# Mutations at the interface of a nanobody and a Listeria grayi DUF4176 protein

The target was a DUF4176 domain-containing protein from Listeria grayi, and the sequence used may represent a single domain of it.

Target sequence: MLTKDALPIGSIVYLKKSLKKIMITGRLIIDSEKEEQVVFDYSGCEYPKGVVDETILAFNQEDITDVRYRGYSDDDEEELIKRMMEWQEEELGLKQQEEASELEL

Starting nanobody (VHH) sequence: EVQLVESGGGTVQPGGSLRLSCEVSGTTDNIRSVGWDRQAPGKQRELVATIYSKGKITYADSVKGRFAISRDKDKNTVYLEMNNLKPEDTAVYYCDVRQPLSGTGIMMFSWGQGTQVTVSS

Backbone model:
């Protein structure tokens, strides 16, 4: 899940099972092709090549093994992260309501 | 890593038909899905059709009943049969592949260079 410390776009990282640098290109990636949504924390492409080969990776915080560079951040970035975290909290609250309704004593 | 080559685009009159092909090569194990996207000038890219490795097929509402996606596993090729074409179907059509990386939670998304489809009266 994204937190206040979410990596900005332009951050450079290494991922599990890759020796290539990956540049963060997006956050909160939603795959809605399934009945249930699949959510990834980040999207990224190969650094410094960029989106030349039309290949994008989607991954989570736990897949990051090293942060080489933290990208630019200003008030616009902070506002966007706040809205993404609010969306995540709403989705978590809906799941907890479903689980609580299944548990009774 | 996969390479995707689209073909079969062209110009047709309204009501016409085309068959697009996407040849998938390279590291093709663990493919989750193959599909087609399209992008018209000045518009956002939209999903058109997807076929999953388990055989499920999905379509955008705008193409249901007119388009059919299929797969030839022996040729590593995915087809899009487009029938009763309309001017609003004019776009660049991209093949896409979704492919998990083994032993991780990472998903790789790949697409080709695209093929132009033009429907003009």
């Amino acid at each position: 899940m994204l937190t206040k410390d979410a990596l900005p776009i332009g951050s450079i990282v290494y991922l599990k099972k890759s020796l290539k640098k990956i540049m963060i290109t997006g956050r909160l990636i939603i795959d809605s092709e399934k009945e249930e949504q699949v959510v990834f924390d980040y999207s990224g492409c190969e650094y410094p090549k960029g989106v030349v080969d039309e290949t994008i990776l989607a991954f989570n915080q736990e897949d990051i093994t090293d942060v080489r560079y933290r990208g630019y951040s200003d008030d616009d970035e902070e506002e966007l992260i706040k809205r993404m975290m609010e969306w995540q909290e709403e989705e978590l609250g809906l799941k907890q309501q479903e689980e609580a309704s299944e548990l009774e004593l | 890593e996969v390479q995707l080559v689209e073909s079969g685009g062209g110009t047709v009159q309204p009501g016409g038909s085309l068959r697009l092909s996407c040849e998938v090569s390279g590291t093709t194990d663990n493919i989750r899905s193959v599909g087609w996207d399209r992008q018209a000038p000045g518009k956002q890219r939209e999903l058109v059709a997807t076929i999953y490795s388990k055989g499920k097929i999905t379509y955008a509402d705008s193409v249901k009943g007119r388009f059919a996606i299929s797969r030839d596993k022996d040729k590593n090729t995915v087809y899009l049969e487009m029938n009763n074409l309309k001017p609003e179907d004019t776009a660049v059509y991209y093949c896409d592949v979704r492919q998990p990386l083994s032993g991780t939670g990472i998903m790789m998304f790949s697409w080709g260079q695209g093929t132009q489809v033009t429907v003009s009266s």

Residues are numbered sequentially along each chain, without an antibody numbering scheme. The target's site comprised strand residues L15, D31, F40 and T55 to F59, loop residues K16, K17, E33 to E35, E54 and N60, and helical residues E62 and D63. In the starting design, the binder's CDR3 and adjoining framework ran alongside the target's E54 to A58, joined by backbone hydrogen bonds, while CDR2 met the target's E33. All structures and outcomes described here were computed, and none was measured.

1. G105T replaced a CDR3 glycine that only grazed the target's F40, A58 and D63. The variant was built from the starting design and was predicted to bind neither more strongly nor more weakly, so it was not kept. The threonine formed a hydrogen bond to the target's D63, which apparently offered no net advantage in this background.

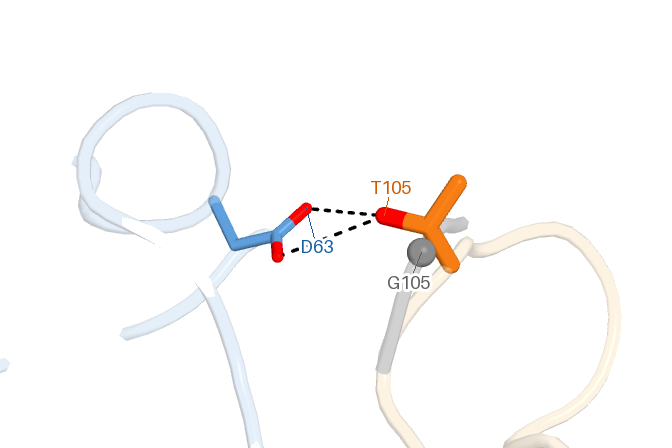
G105T beside the target's D63, with the old side chain in gray, the new one in orange and target residues in blue. Each close-up shows one of several predicted models, with close polar atoms joined by dashes; only those that persist from model to model count as bonds in the text.

2. Y52N changed a CDR2 tyrosine that lay against the target's E33 and hydrogen bonded to it. The variant was modelled to be about as good a binder as the starting design and was set aside. The shorter asparagine made no lasting contact, suggesting that the tyrosine's interactions contributed little at this stage.

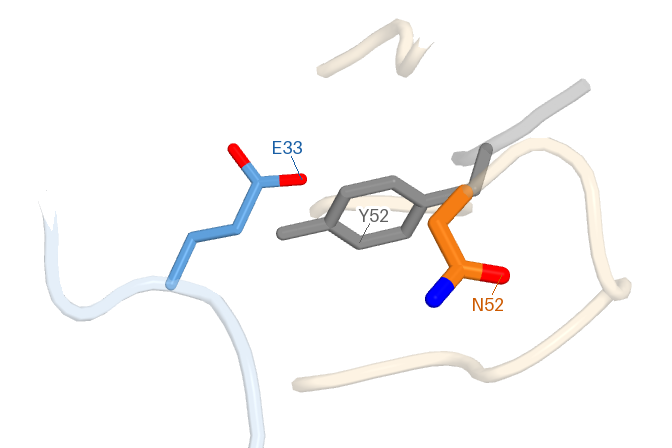
Y52N with the target's E33.

3. G103V replaced a CDR3 glycine at the edge of the target's K17. For predicted binding, the mutation was very harmful, and it was discarded. The variant could not be placed reliably on the target. Valine branches close to the backbone and may have prevented a turn that glycine allows.

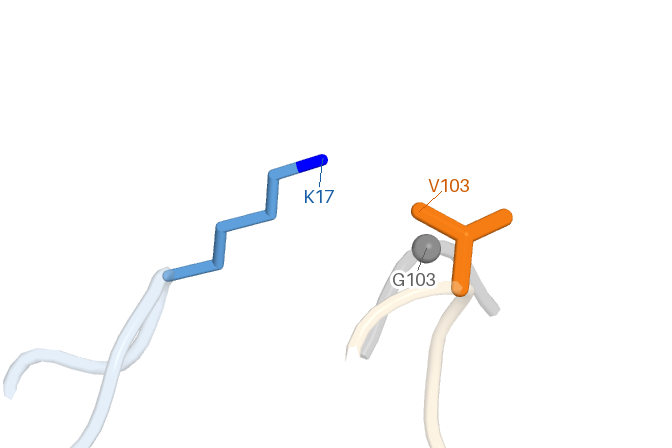
G103V with the target's K17.

4. R98Y removed the CDR3 arginine that formed a salt bridge with the target's D31. Built from the starting design, this variant was predicted to be much the weaker binder and was dropped. Its binding mode was uncertain. A neutral tyrosine cannot supply the arginine's charge, which probably helped to anchor the loop on this acidic patch.

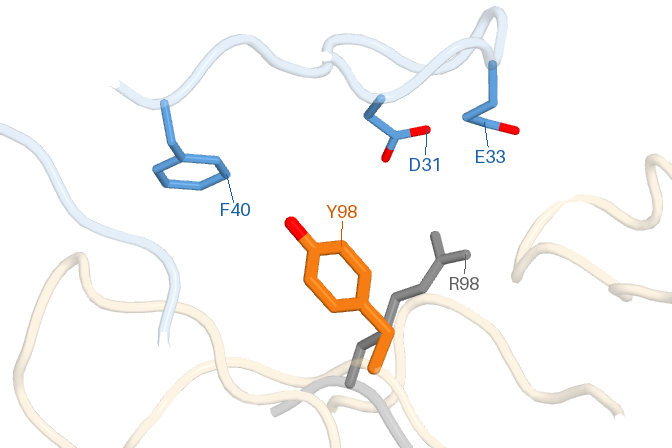
R98Y with the target's D31, E33 and F40.

5. R32H+R98Y changed both the CDR1 arginine near the target's like-charged K34 and the arginine paired with the target's D31. The variant was computed to be a far worse binder than the starting design and was rejected. Again, no dependable arrangement emerged. Since R98Y alone had done the same, little could be learned about the histidine.

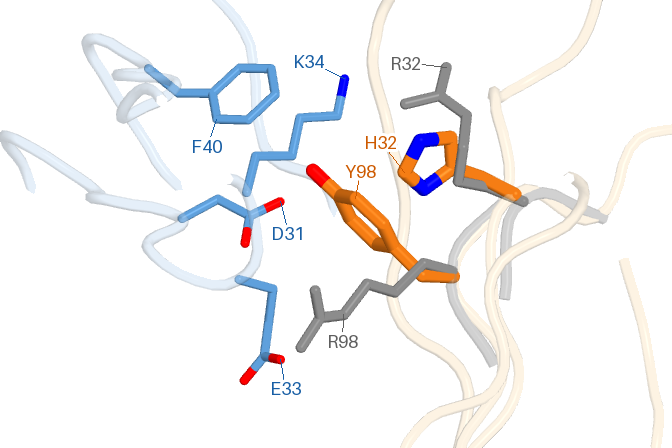
R32H+R98Y laid onto the earlier design's pose, with the target's D31, E33, K34 and F40.

6. R32L changed only the CDR1 arginine near the target's K34. The mutation was beneficial for predicted binding, and the variant became the best design so far. Leucine made no persistent target contact, so relief of repulsion between positive charges was a plausible explanation. Elsewhere, the binder's G105 gained a backbone hydrogen bond to the target's D63, while its I106 lost contact with the target's L57.

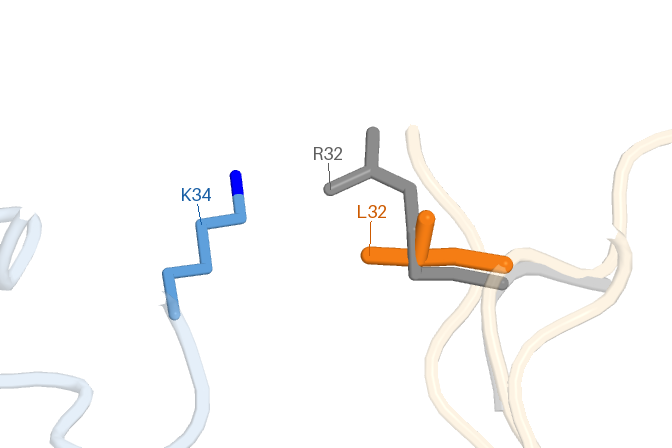
R32L with the target's K34.

7. F109Y added a hydroxyl to a CDR3 phenylalanine that rested against the target's D31 and A58 and shared a backbone hydrogen bond with its I56. The variant was expected to bind about as strongly as the best design so far and was not retained. Tyrosine preserved these contacts and added a hydrogen bond to D31, but the binder's Y52 no longer lay against the target's E33. The gain and loss may have cancelled.

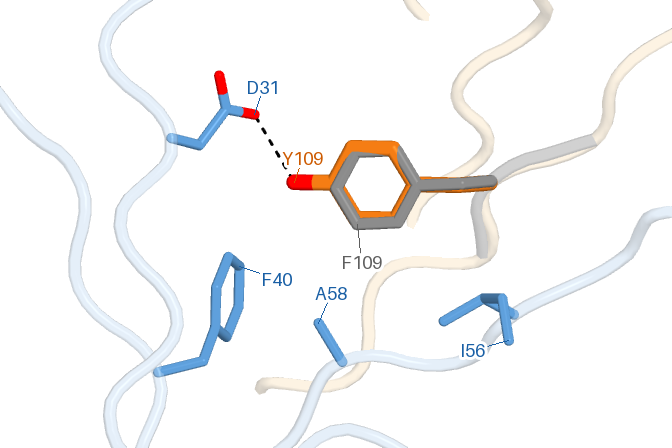
F109Y with the target's D31, F40, I56 and A58.

8. Y52W+G105T altered the tyrosine that contacted the target's E33 and the glycine whose backbone bonded to its D63. The variant was predicted to be a better binder than the best design so far, and both mutations were carried forward with R32L. Tryptophan lay against E33 without the tyrosine's hydrogen bond. Threonine kept the backbone bond and added hydrogen bonds to the target's N60 and D63, and the binder's L101 came against the target's K17. A small hydroxyl side chain seemed well matched to this polar spot, but G105T had earlier been neutral and Y52W was never tested alone, so neither could take the credit.

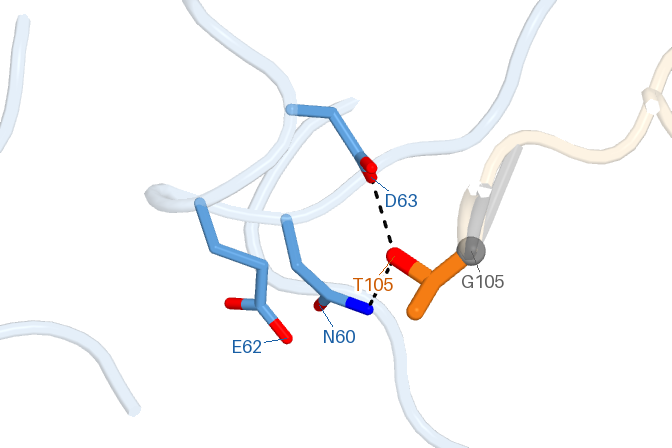
G105T with the target's N60, E62 and D63.

9. W52Y+T104Y+T105G+M108R reversed the last two mutations, at the target's E33 and at its N60 and D63. It also replaced the binder's T104, which lay against the target's K16 and K17, and M108, which covered the target's T55 and L57. For modelled binding, the combination was very harmful, and it was dropped. Y52 and R108 kept their positions' packing, but Y104 lost steady contact and G105 lost the hydrogen bonds. The binder's T58, D61 and L101 also lost contacts with the target's E33, K34 and K17, respectively. The damage probably had several sources.

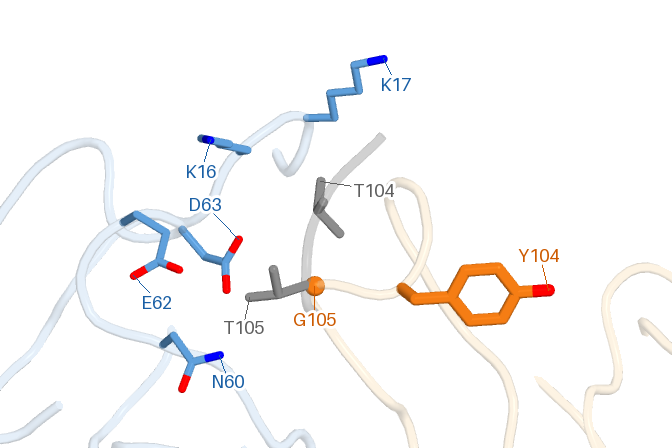
T104Y and T105G with the target's K16, K17, N60, E62 and D63.

10. M107F+F109W enlarged two CDR3 residues whose backbones bonded to the target's A58 and I56. The methionine had rested on the target's F40, and the phenylalanine on its D31 and A58. The variant was predicted to bind far more weakly than the best design so far and was not kept. Its position on the target was unresolved. Larger rings may have crowded the paired strands, although neither mutation was isolated.

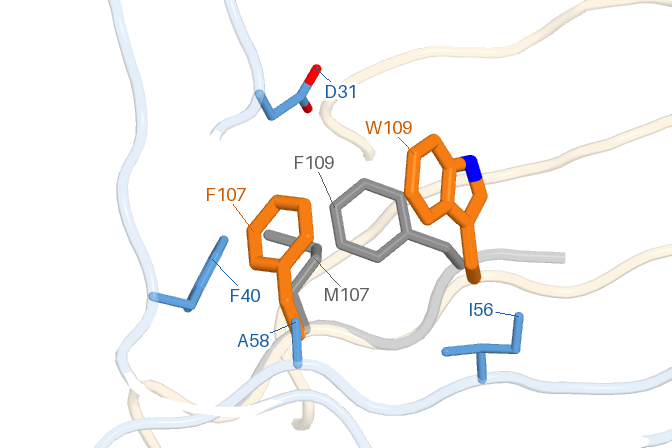
M107F+F109W with the target's D31, F40, I56 and A58.

11. P100K replaced a CDR3 proline that had no consistent target contact. The variant was computed to be a worse binder than the best design so far and was set aside. Lysine made no lasting contact either, so the contacts did not explain the decline.

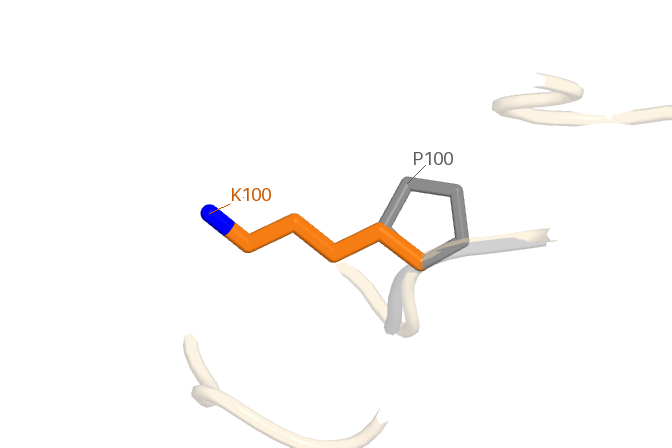
P100K, with no target residue close enough to be drawn.

12. T58K+I106L+M107K+F109L changed a CDR2 threonine hydrogen bonded to the target's E33, an isoleucine against its L15 and D63, and the strand residues over its F40, D31 and A58. The set was very harmful to predicted binding and was rejected. No trustworthy binding mode was found. Placing a charge against F40 and removing the ring at binder position 109 were plausible but inseparable causes.

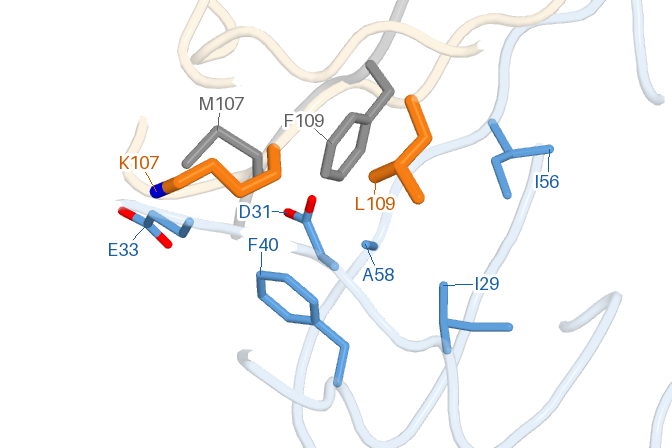
M107K and F109L with the target's I29, D31, E33, F40, I56 and A58.

13. P100K+L101I+M108V+F109Y changed the non-contacting proline, the leucine against the target's K17, the methionine over its T55 and L57, and the phenylalanine beside its D31 and A58. Built from the best design so far, the variant was predicted to be the stronger binder, and all four mutations were carried forward. K100 remained out of contact, I101 stayed against K17, and V108 only brushed the target strand. Y109 hydrogen bonded to D31 and kept its backbone bond but no longer packed against A58, and the binder's S110 lost a hydrogen bond to T55. Isoleucine and valine favor extended backbones and may have steadied the loop. However, P100K alone had been unfavorable and F109Y neutral, so the gain could be assigned only to the combination.

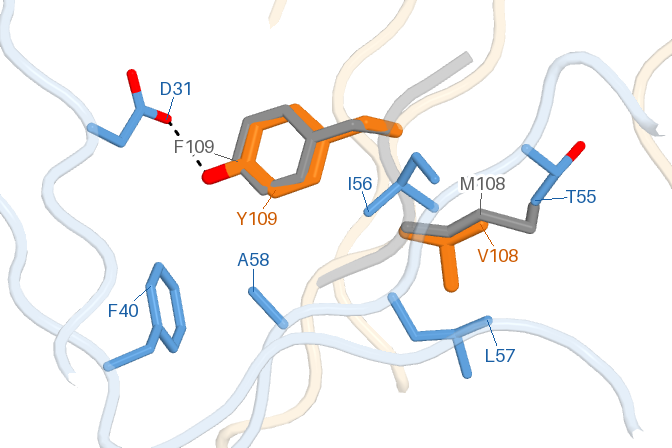
M108V and F109Y with the target's D31, F40, T55, I56, L57 and A58.

14. I101K replaced the isoleucine lying against the target's K17. The variant was modelled to be a worse binder than the best design so far and was dropped. Lysine only skimmed the target's K16, K17 and S18, and the salt bridge between the binder's K56 and the target's E35 disappeared. A hydrocarbon side chain can rest against the stem of K17, whereas another positive charge was probably repelled.

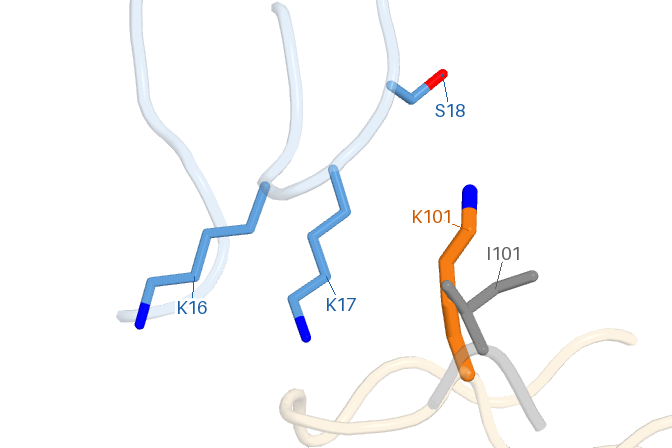
I101K with the target's K16, K17 and S18.

15. I101W+I106S+M107F+Y109L altered residues that contacted, in order, the target's K17, its L15, F59 and D63, its F40, and its D31. For expected binding, the combination was very harmful, and it was discarded. The complex could not be modelled with confidence. Serine would leave a hydrophobic patch poorly covered and leucine could not hydrogen bond to D31, but the added rings might also have interfered.

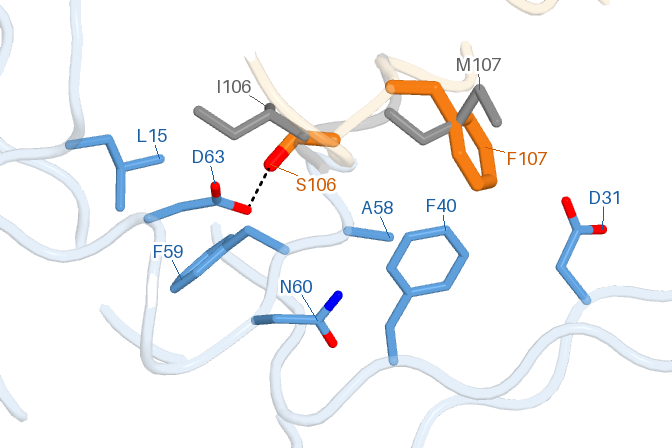
I106S and M107F with the target's L15, D31, F40, A58, F59, N60 and D63.

16. K56R+G103N+T105R+Y109W changed the CDR2 lysine paired with the target's E35, the glycine near its K17, the threonine bonded to its N60 and D63, and the tyrosine bonded to its D31. The variant was predicted to bind much more weakly than the best design so far and was not retained. The binder shifted, its R56 paired with the target's E36 instead, and its S102 lost a backbone hydrogen bond to K17. N103 remained peripheral, R105 lost the threonine's hydrogen bonds, and W109 kept only the backbone bond to the target's I56. The lost polar contacts probably contributed.

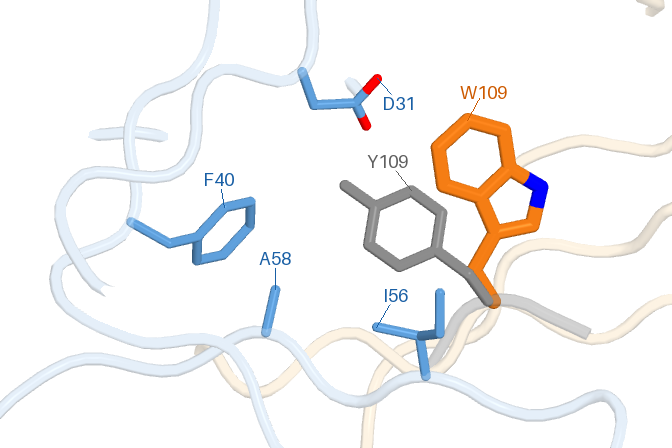
Y109W, from K56R+G103N+T105R+Y109W, with the target's D31, F40, I56 and A58.

17. T105R+Y109W repeated just the mutations of the threonine at the target's N60 and D63 and the tyrosine at its D31. This variant was computed to be a far worse binder than the best design so far and was rejected. The same hydrogen bonds vanished, and arginine formed no salt bridge with D63. The binder's M107 gained contact with the target's A58, while its T104 left the target's K16. The pair thus sufficed for a large predicted loss, perhaps because both side chains were too bulky to engage their partners.

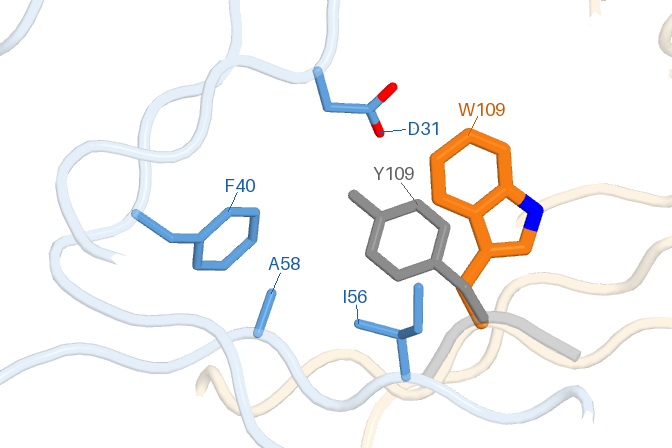
Y109W, from T105R+Y109W, with the target's D31, F40, I56 and A58.

18. I106Y replaced the isoleucine seated against the target's L15, F59 and D63. The mutation was very harmful to predicted binding and was not kept. Tyrosine nevertheless retained those contacts, reached the target's L57, and hydrogen bonded to the backbone of its K16 and, through its own backbone, to D63. The binder's T105 also met the target's E62, but its I101 and T104 lost their packing against K17 and K16, respectively. The larger ring may have been accommodated at the expense of the neighboring loop.

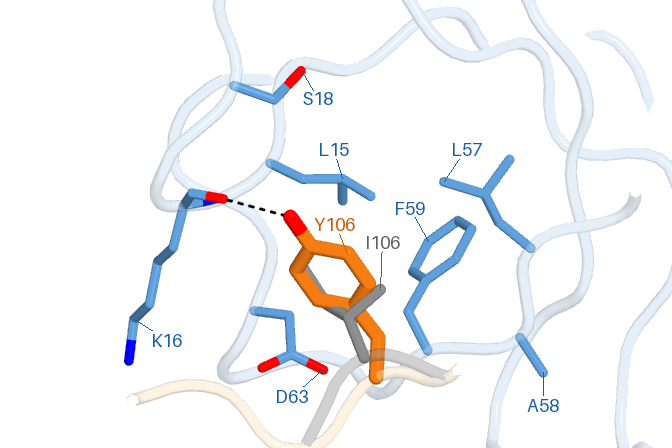
I106Y with the target's L15, K16, S18, L57, A58, F59 and D63.

19. G103D+V108M+Y109D+S110T changed the tyrosine bonded to the target's D31 and three residues that lightly touched its K17 or the stretch from E54 to L57. The variant was predicted to be much weaker than the best design so far and was dropped. D103 formed a salt bridge with K17, M108 again covered the target's T55 and L57, and T110 stayed marginal. D109 kept only its backbone bond, and the binder's K56 lost the target's E35. Exchanging the ring for a negative charge near D31 may have outweighed the gains, though this was not isolated.

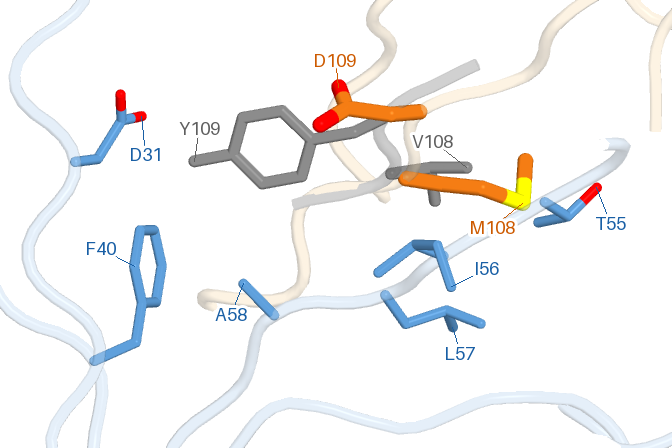
V108M and Y109D with the target's D31, F40, T55, I56, L57 and A58.

The best design overall was variant 13, which carried R32L+Y52W+P100K+L101I+G105T+M108V+F109Y. It was predicted to bind far better than the starting design, and its interface was modelled with confidence.

Final sequence: EVQLVESGGGTVQPGGSLRLSCEVSGTTDNILSVGWDRQAPGKQRELVATIWSKGKITYADSVKGRFAISRDKDKNTVYLEMNNLKPEDTAVYYCDVRQKISGTTIMVYSWGQGTQVTVSS

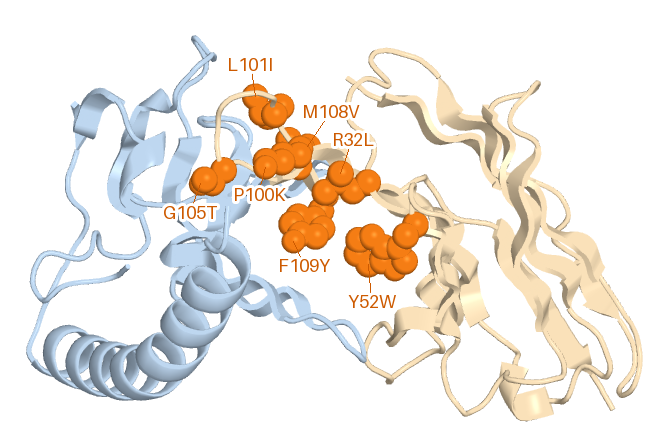
The final complex, with the target in pale blue, the binder in pale orange and the side chains that differ from the start as orange spheres.

For this target, the predictions favored a binder whose residues 107, 109 and 111 paired through their backbones with the target's A58, I56 and E54. Along this stretch they favored isoleucine at 106 against the target's L15 and F59, methionine at 107 against its F40, and tyrosine or phenylalanine at 109 beside its D31. They also favored arginine at 98 for the target's D31 and E33, glycine at 103, an uncharged aliphatic residue at 101 against the target's K17, and leucine over arginine at 32. Threonine at 105, bonded to the target's N60 and D63, and tryptophan at 52, against its E33, were favored as a pair. The binder's K56, T58 and D61 supplied polar contacts to the target's E35, E33 and K34, but were not tested individually.

The predictions argued against removing the charge at binder position 98, placing valine at 103 or tyrosine at 106, and putting positive charges at 32 or 101 near the target's lysines. Larger side chains at 105, 107 and 109, and non-aromatic ones at 109, also fared badly, though only combinations were tested. An added hydrogen bond or salt bridge did not by itself ensure better predicted binding, particularly when contacts elsewhere were lost.